Substitutions in a nanobody against a Legionella conjugative transfer protein

The target is a conjugative transfer protein from Legionella.

Target sequence: MKGYTGVVFALLFSTGFVYSANAHWLTNLIATREGAAVGLRVKAADKKNGFFSAHGFILFYASTCPHCHQFAPVLKRWCERHHAQVLPLSFDNHALPDFPDFSSATTEWVNAAFQGLAIQYPALFILNFKTQTLYPVGFGAMTESELNARMASLMPKIIAHERGESRP

Starting nanobody, numbered sequentially rather than by an antibody scheme: QVKLEESGGGLVQAGGSLRLSCAASGSTSSLDGMGWFRQAPGKEREFVADISLGDGKTYYADSVKGRFTIYRDNYKNTVYLQMNSLKPEDTAVYYCNAERYETFQEYWGQGTQVTVSS

Folding the sequences together gives this model.
């Protein structure tokens, strides 16, 4: 908006700040998630596995969290075995040894995943690259057998949900 | 702190029908989904059907779609699996499953045997 000197601009700035904060937050959420999801999609190029060509993991963590350090190697090994990609989201902007590349756990990611509930970490979600739907997998330091069991029950539910099947 | 109790299994001839029940007790007020898995001898446990307790939407494995119907008693924490046109390959132990997504909690029943004779 152009045309009026400082007083009108200052009022529009105040109104625009409140309005821009709300609109900026939403715009940043969409852009940030789509950019991160594109990175996951590029890395998930194994057509033979099917599920992980269209889905990836979102890992929320803090680098100072002992359970995060305990869980990270379990998740890394699982993902290598199943050709799954991980987007690590750091609350403290530091890496885990097993995940040297990370992104920030932005407010937008946190709101989408925890939906106003208490934040816990490590927390693991599955992201659908197309719909941006987040499916909760688990929190805390799951063992390999616990992660295997959880994924075995969760993946077919996700597949059925995404086909949109309901009563005829 | 959720207990799942299955019932309704048994022996039935091919083409027949059975209805399984799963009653949930304990801290059930925040459960988000209930459903069924099955496991035949020597095979991995496989998904059968699921119902969302929030909106009532239902989901099925391809192998049972059109033959099985999952539904809920609105006044009880009980979910049913109506199984029609049963085949010998439906023979398995059927397990009830329940989820509380907010706390990432998953619960399993002890299983009920279904045997379909040819």
């Amino acid at each position: 908006m152009k045309g009026y000197t400082g007083v009108v601009f200052a009022l529009l700035f105040s109104t625009g700040f409140v309005y821009s904060a709300n609109a900026h937050w939403l715009t940043n959420l969409i852009a940030t998630r789509e950019g991160a999801a594109v990175g996951l999609r590029v890395k998930a190029a194994d057509k033979k596995n099917g599920f992980f060509s269209a889905h990836g993991f979102i890992l929320f963590y803090a680098s100072t969290c002992p359970h995060c350090h305990q869980f990270a190697p379990v998740l890394k090994r699982w993902c290598e075995r199943h050709h799954a990609q991980v987007l690590p989201l750091s609350f403290d902007n530091h890496a885990l040894p097993d995940f040297p590349d990370f992104s920030s756990a932005t407010t937008e990611w946190v709101n989408a995943a925890f939906q106003g509930l208490a934040i816990q970490y490590p927390a693991l979600f599955i992201l659908n690259f197309k719909t941006q739907t987040l499916y909760p997998v688990g929190f805390g330091a799951m063992t390999e057998s616990e992660l295997n069991a959880r994924m075995a029950s969760l993946m077919p539910k996700i597949i059925a949900h995404e086909r949109g099947e309901s009563r005829p | 702190q959720v207990k799942l109790e299955e019932s309704g299994g048994g022996l039935v001839q091919a083409g027949g029908s059975l209805r399984l029940s799963c009653a949930a007790s304990g801290s059930t007020s925040s459960l988000d989904g209930m459903g069924w898995f099955r496991q035949a001898p020597g095979k991995e446990r496989e998904f059968v059907a699921d119902i969302s307790l929030g909106d009532g939407k239902t989901y099925y494995a391809d192998s049972v779609k059109g033959r099985f119907t999952i539904y809920r008693d609105n006044y009880k924490n009980t979910v049913y699996l109506q199984m029609n046109s049963l085949k010998p390959e439906d023979t398995a132990v059927y397990y009830c499953n329940a989820e509380r997504y907010e706390t990432f909690q998953e619960y399993w029943g002890q299983g009920t045997q279904v045997t379909v004779s040819s």

However believable they seem, the structures and binding effects described here are computed, not measured.

What happens when the binder's glutamate 99, a CDR3 residue that forms salt bridges with the target's Arg150 and Lys157, is changed to arginine? The result is a large predicted loss against the starting design, which remains the current lead. The variant cannot be placed reliably on the target. The likely reason is that a positive charge now faces basic side chains, turning attraction into repulsion.

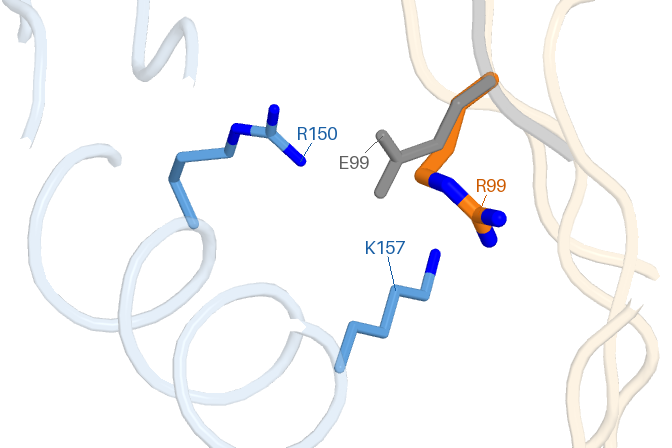
Glutamate 99 to arginine, laid onto the earlier design's pose, with the old side chain in gray, the new one in orange and the target's Arg150 and Lys157 in blue. Each close-up shows one of several predicted models, with close polar atoms joined by dashes; the text follows the consensus of the predictions, so the two can differ.

Nearby in CDR3, Tyr101 rests against the target's Pro136, so what should we expect from tyrosine 101 to aspartate? Predicted binding is about the same, and the current lead stays. The binder shifts, its Asp101 only grazes the target's Lys2, and its Lys65 comes near the like charge of the target's Arg167. The tyrosine's contact seems dispensable, though the shift complicates that reading.

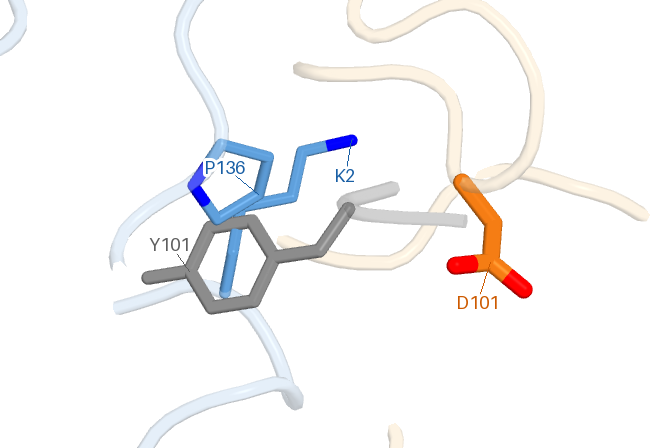
Tyrosine 101 to aspartate, with the target's Lys2 and Pro136.

How does glutamate 99 to tyrosine fare, putting a neutral aromatic ring where the acid pairs with the target's Arg150 and Lys157? It underperforms badly in silico and is dropped. No dependable binding arrangement emerges. Since tyrosine adds no positive charge, the loss of the salt bridges may be damaging enough, although the ring's bulk could also contribute.

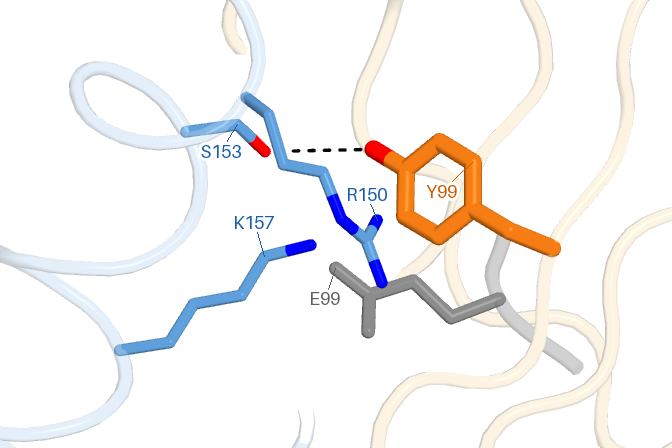
Glutamate 99 to tyrosine, with the target's Arg150, Ser153 and Lys157.

What about tyrosine 101 to tryptophan, which enlarges the ring lying against the target's Pro136? This variant is a better predicted binder and becomes the current lead. Trp101 keeps the contact with Pro136 and also reaches the target's Tyr135. The broader indole probably covers more of this patch, where proline and aromatic rings offer suitable nonpolar surfaces.

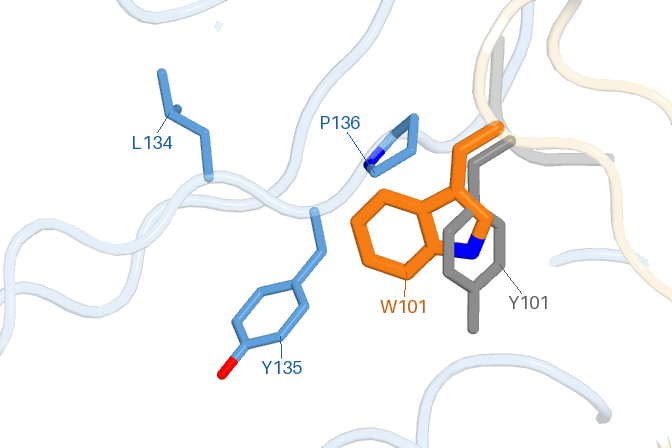
Tyrosine 101 to tryptophan, with the target's Leu134, Tyr135 and Pro136.

In CDR2, Tyr59 leans on Ala160 and His161 of a target helix. What does tyrosine 59 to serine do? It gives a poorer predicted binder than the current lead, so the tyrosine stays. Ser59 still meets Ala160 but loses His161, and the binder moves, gaining salt bridges from its Lys57 to the target's Glu165 and from its Glu106 to the target's Lys157. These apparently do not make up for the packing that the ring supplied.

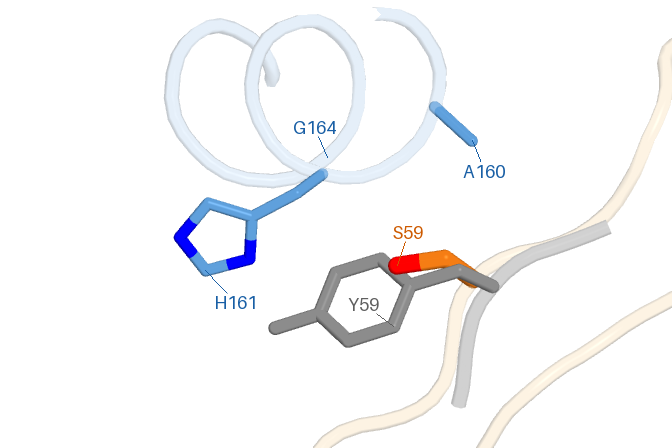
Tyrosine 59 to serine, with the target's Ala160, His161 and Gly164.

Glu106 in CDR3 forms a salt bridge with the target's Arg150 and a hydrogen bond with its Ser153. What follows from glutamate 106 to aspartate, the same charge on a chain one carbon shorter? A large predicted loss follows, and the variant is set aside. Its position on the target is uncertain. Charge alone seems insufficient here, perhaps because the carboxylate needs the full length of glutamate to reach its partners.

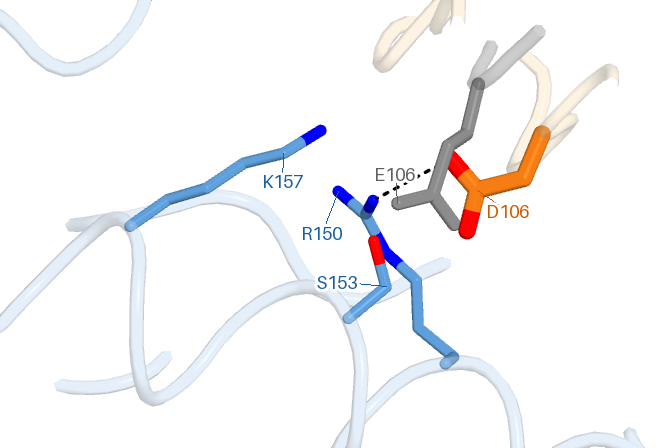
Glutamate 106 to aspartate, with the target's Arg150, Ser153 and Lys157.

Asp50 in CDR2 makes only glancing contact with the target's Lys157. How does the design respond to aspartate 50 to glutamine? It becomes a much poorer predicted binder, so Asp50 is retained. No trustworthy model of the complex results, and so faint a contact does not by itself explain the loss. The acid may help balance the charge of Lys157 from a distance, or the longer glutamine may fit poorly.

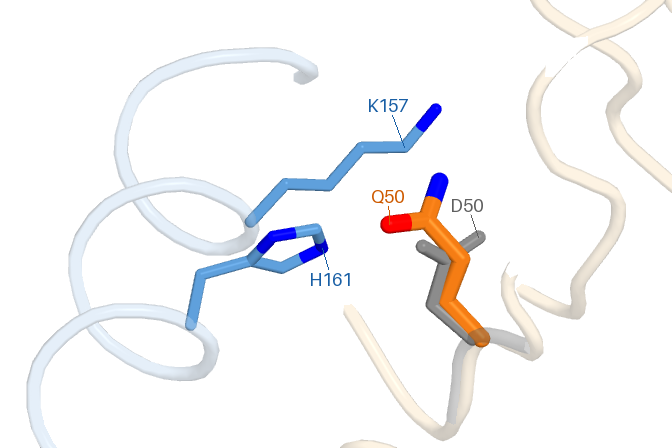
Aspartate 50 to glutamine, laid onto the earlier design's pose, with the target's Lys157 and His161.

What if the binder's link to the target's Arg150 and Ser153 is altered by glutamate 106 to histidine? The variant falls far below the current lead in silico and is not kept. It has no well-defined placement. Histidine can form hydrogen bonds, but with a different shape and no negative charge it is probably a poor partner for the arginine.

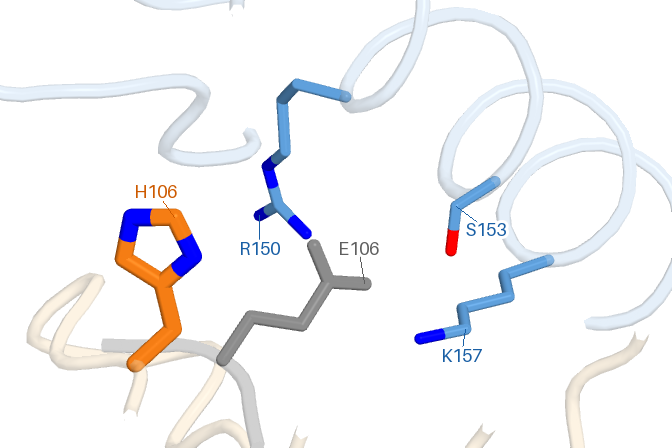
Glutamate 106 to histidine, with the target's Arg150, Ser153 and Lys157.

And what of glutamate 99 to glycine, which removes the side chain that bridges the target's Arg150 and Lys157? The predicted loss is again large, leaving the current lead in place. The modelled complex is unreliable. Glycine can neither crowd nor repel the target, though it may loosen the backbone, so the simplest explanation covering arginine, tyrosine and glycine is the missing carboxylate.

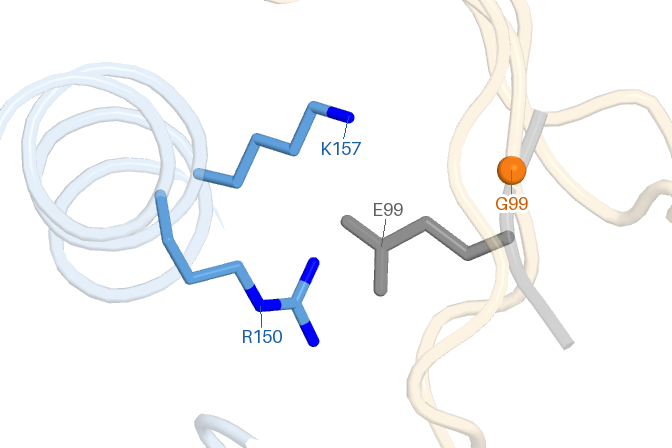
Glutamate 99 to glycine, with the target's Arg150 and Lys157.

Phe104 in CDR3 sits against the target's Phe125 and the strand made of Pro136, Val137, Gly138 and Phe139. Where does phenylalanine 104 to threonine take the design? It brings a predicted gain, and this variant, which also carries Trp101, is now the current lead. The binder shifts, and Thr104 keeps the strand contacts while giving up Phe125. A smaller side chain may let the loop settle more comfortably along the strand, but the contacts alone do not account for the gain.

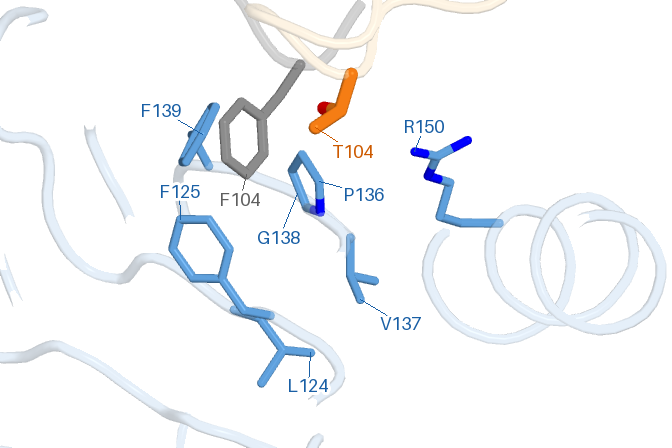
Phenylalanine 104 to threonine, with the target's Leu124, Phe125, Pro136 through Phe139, and Arg150.

Asp32 in CDR1 has no consistent contact with the target. What comes of reversing its charge, aspartate 32 to lysine? The variant performs on a par with the current lead in silico and is not carried forward. Lys32 finds no lasting partner either. Elsewhere, the binder's Thr104 gains a hydrogen bond to the backbone of the target's Val137, while the binder's Lys65 approaches the similarly charged Arg167 of the target. These effects may be small, or they may cancel.

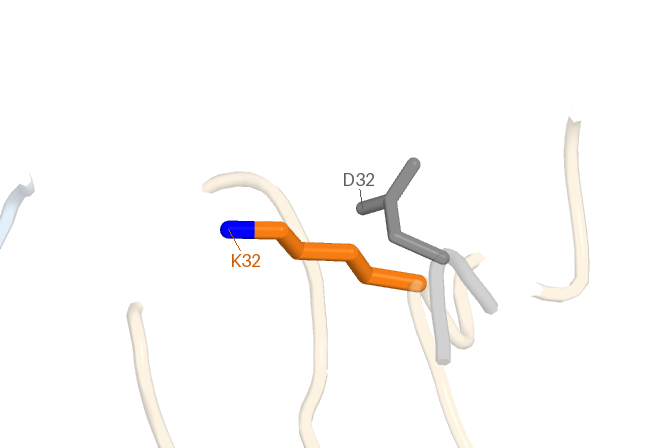
Aspartate 32 to lysine, with no target residue near enough to be drawn.

Arg100 in CDR3 likewise has no consistent contact with the target. What comes of arginine 100 to asparagine? This variant outperforms the current lead in silico and replaces it, adding Asn100 to Trp101 and Thr104. The asparagine does not engage the target steadily either, so direct contacts offer no explanation. Possibly it helps to remove a positive charge beside the binder's Glu99, near a basic stretch of the target, or asparagine may better suit the loop's shape.

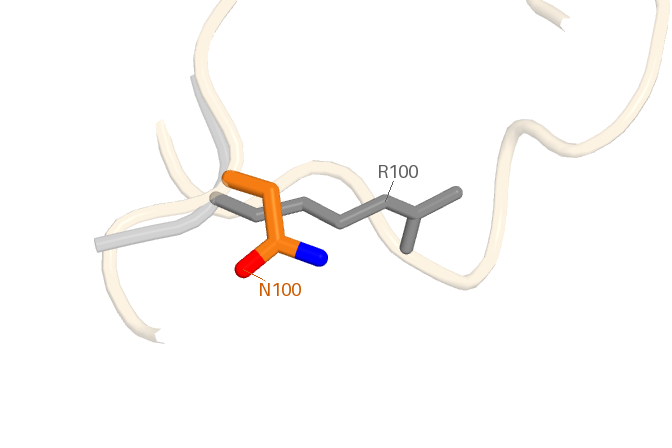
Arginine 100 to asparagine, with no target residue near enough to be drawn.

How does glycine 54 to serine turn out, adding a small side chain at a CDR2 position with no regular target partner? Predicted binding is essentially unchanged, and the glycine is kept. Ser54 also forms no persistent contact, which suggests that the loop tolerates it without benefiting.

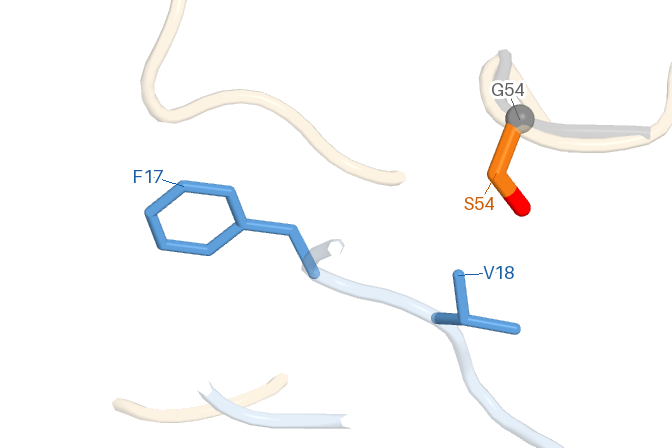
Glycine 54 to serine, with the old binder laid onto the new pose and the target's Phe17 and Val18 drawn.

In the current lead, Glu106 forms salt bridges with the target's Lys157 as well as Arg150, and still hydrogen-bonds to its Ser153. What is the effect of glutamate 106 to tryptophan? The variant is a far poorer predicted binder and is discarded. No convincing bound arrangement appears. A bulky, neutral indole presumably cannot stand in for an acid among these charged and polar groups.

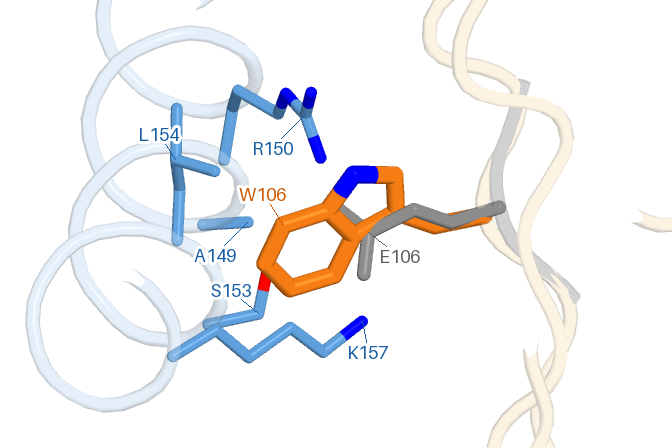
Glutamate 106 to tryptophan, laid onto the earlier design's pose, with the target's Ala149, Arg150, Ser153, Leu154 and Lys157.

How does glutamate 106 to phenylalanine compare, with a smaller, nonpolar ring replacing the acid that holds the target's Arg150, Ser153 and Lys157? It too underperforms the current lead by a wide margin in silico and is not adopted. Where it would sit is unresolved. Taken with aspartate, histidine and tryptophan, it suggests that this site needs negative charge and sufficient reach together.

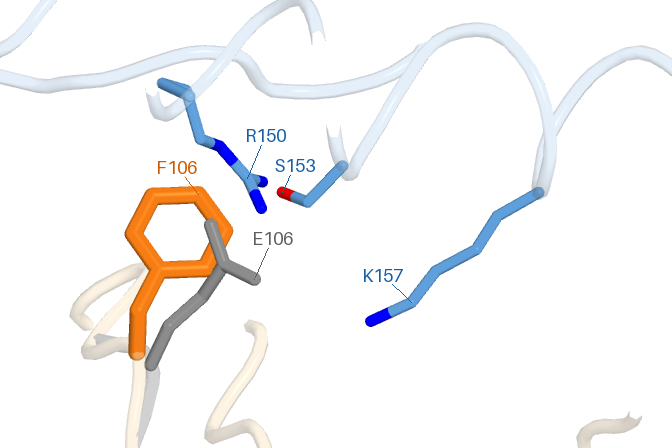
Glutamate 106 to phenylalanine, laid onto the earlier design's pose, with the target's Arg150, Ser153 and Lys157.

The best design overall therefore combines tyrosine 101 to tryptophan, phenylalanine 104 to threonine and arginine 100 to asparagine. It is a far better predicted binder than the starting nanobody, and its interface is modelled with confidence.

Final sequence: QVKLEESGGGLVQAGGSLRLSCAASGSTSSLDGMGWFRQAPGKEREFVADISLGDGKTYYADSVKGRFTIYRDNYKNTVYLQMNSLKPEDTAVYYCNAENWETTQEYWGQGTQVTVSS

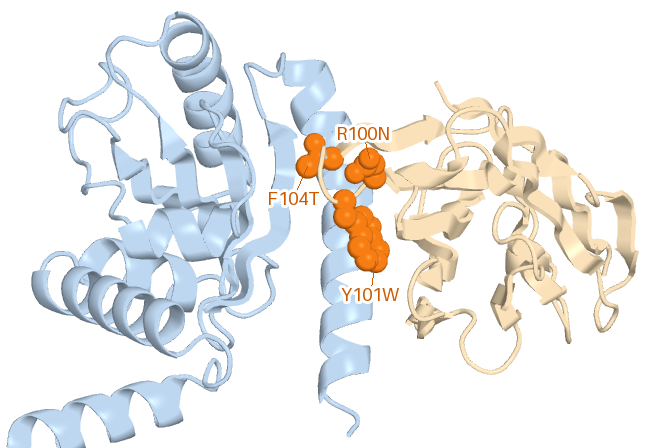
The whole final complex, with the target in pale blue, the binder in pale orange and the side chains that differ from the start as orange spheres.

What, then, does this target want from a binder? Above all, the predictions favor acids facing its helical Arg150 and Lys157: glutamate at binder positions 99 and 106, with Asp50 retained nearby. They also favor tyrosine over serine at binder position 59, against the target's Ala160 and His161. In the final model, the binder's framework rings Phe37, Phe47 and Trp108 cover the target's helical surface from Ser153 to Ala160. The binder's Asn97 hydrogen-bonds to the target's Lys157, its Asp62 pairs with the target's Arg163, and its Glu102 rests on the target's Leu117. No variant tests these supporting residues.

Along the target's strand from Pro136 to Phe139, the predictions prefer a compact threonine to phenylalanine at binder position 104. They also prefer tryptophan at 101 and asparagine at 100, although neither is among the final model's steady contacts, and they are indifferent to the substitutions tried at 32 and 54. What they most strongly advise against is neutralizing the binder's Asp50, Glu99 or Glu106, reversing the charge at 99, or shortening the acid at 106 by even one carbon.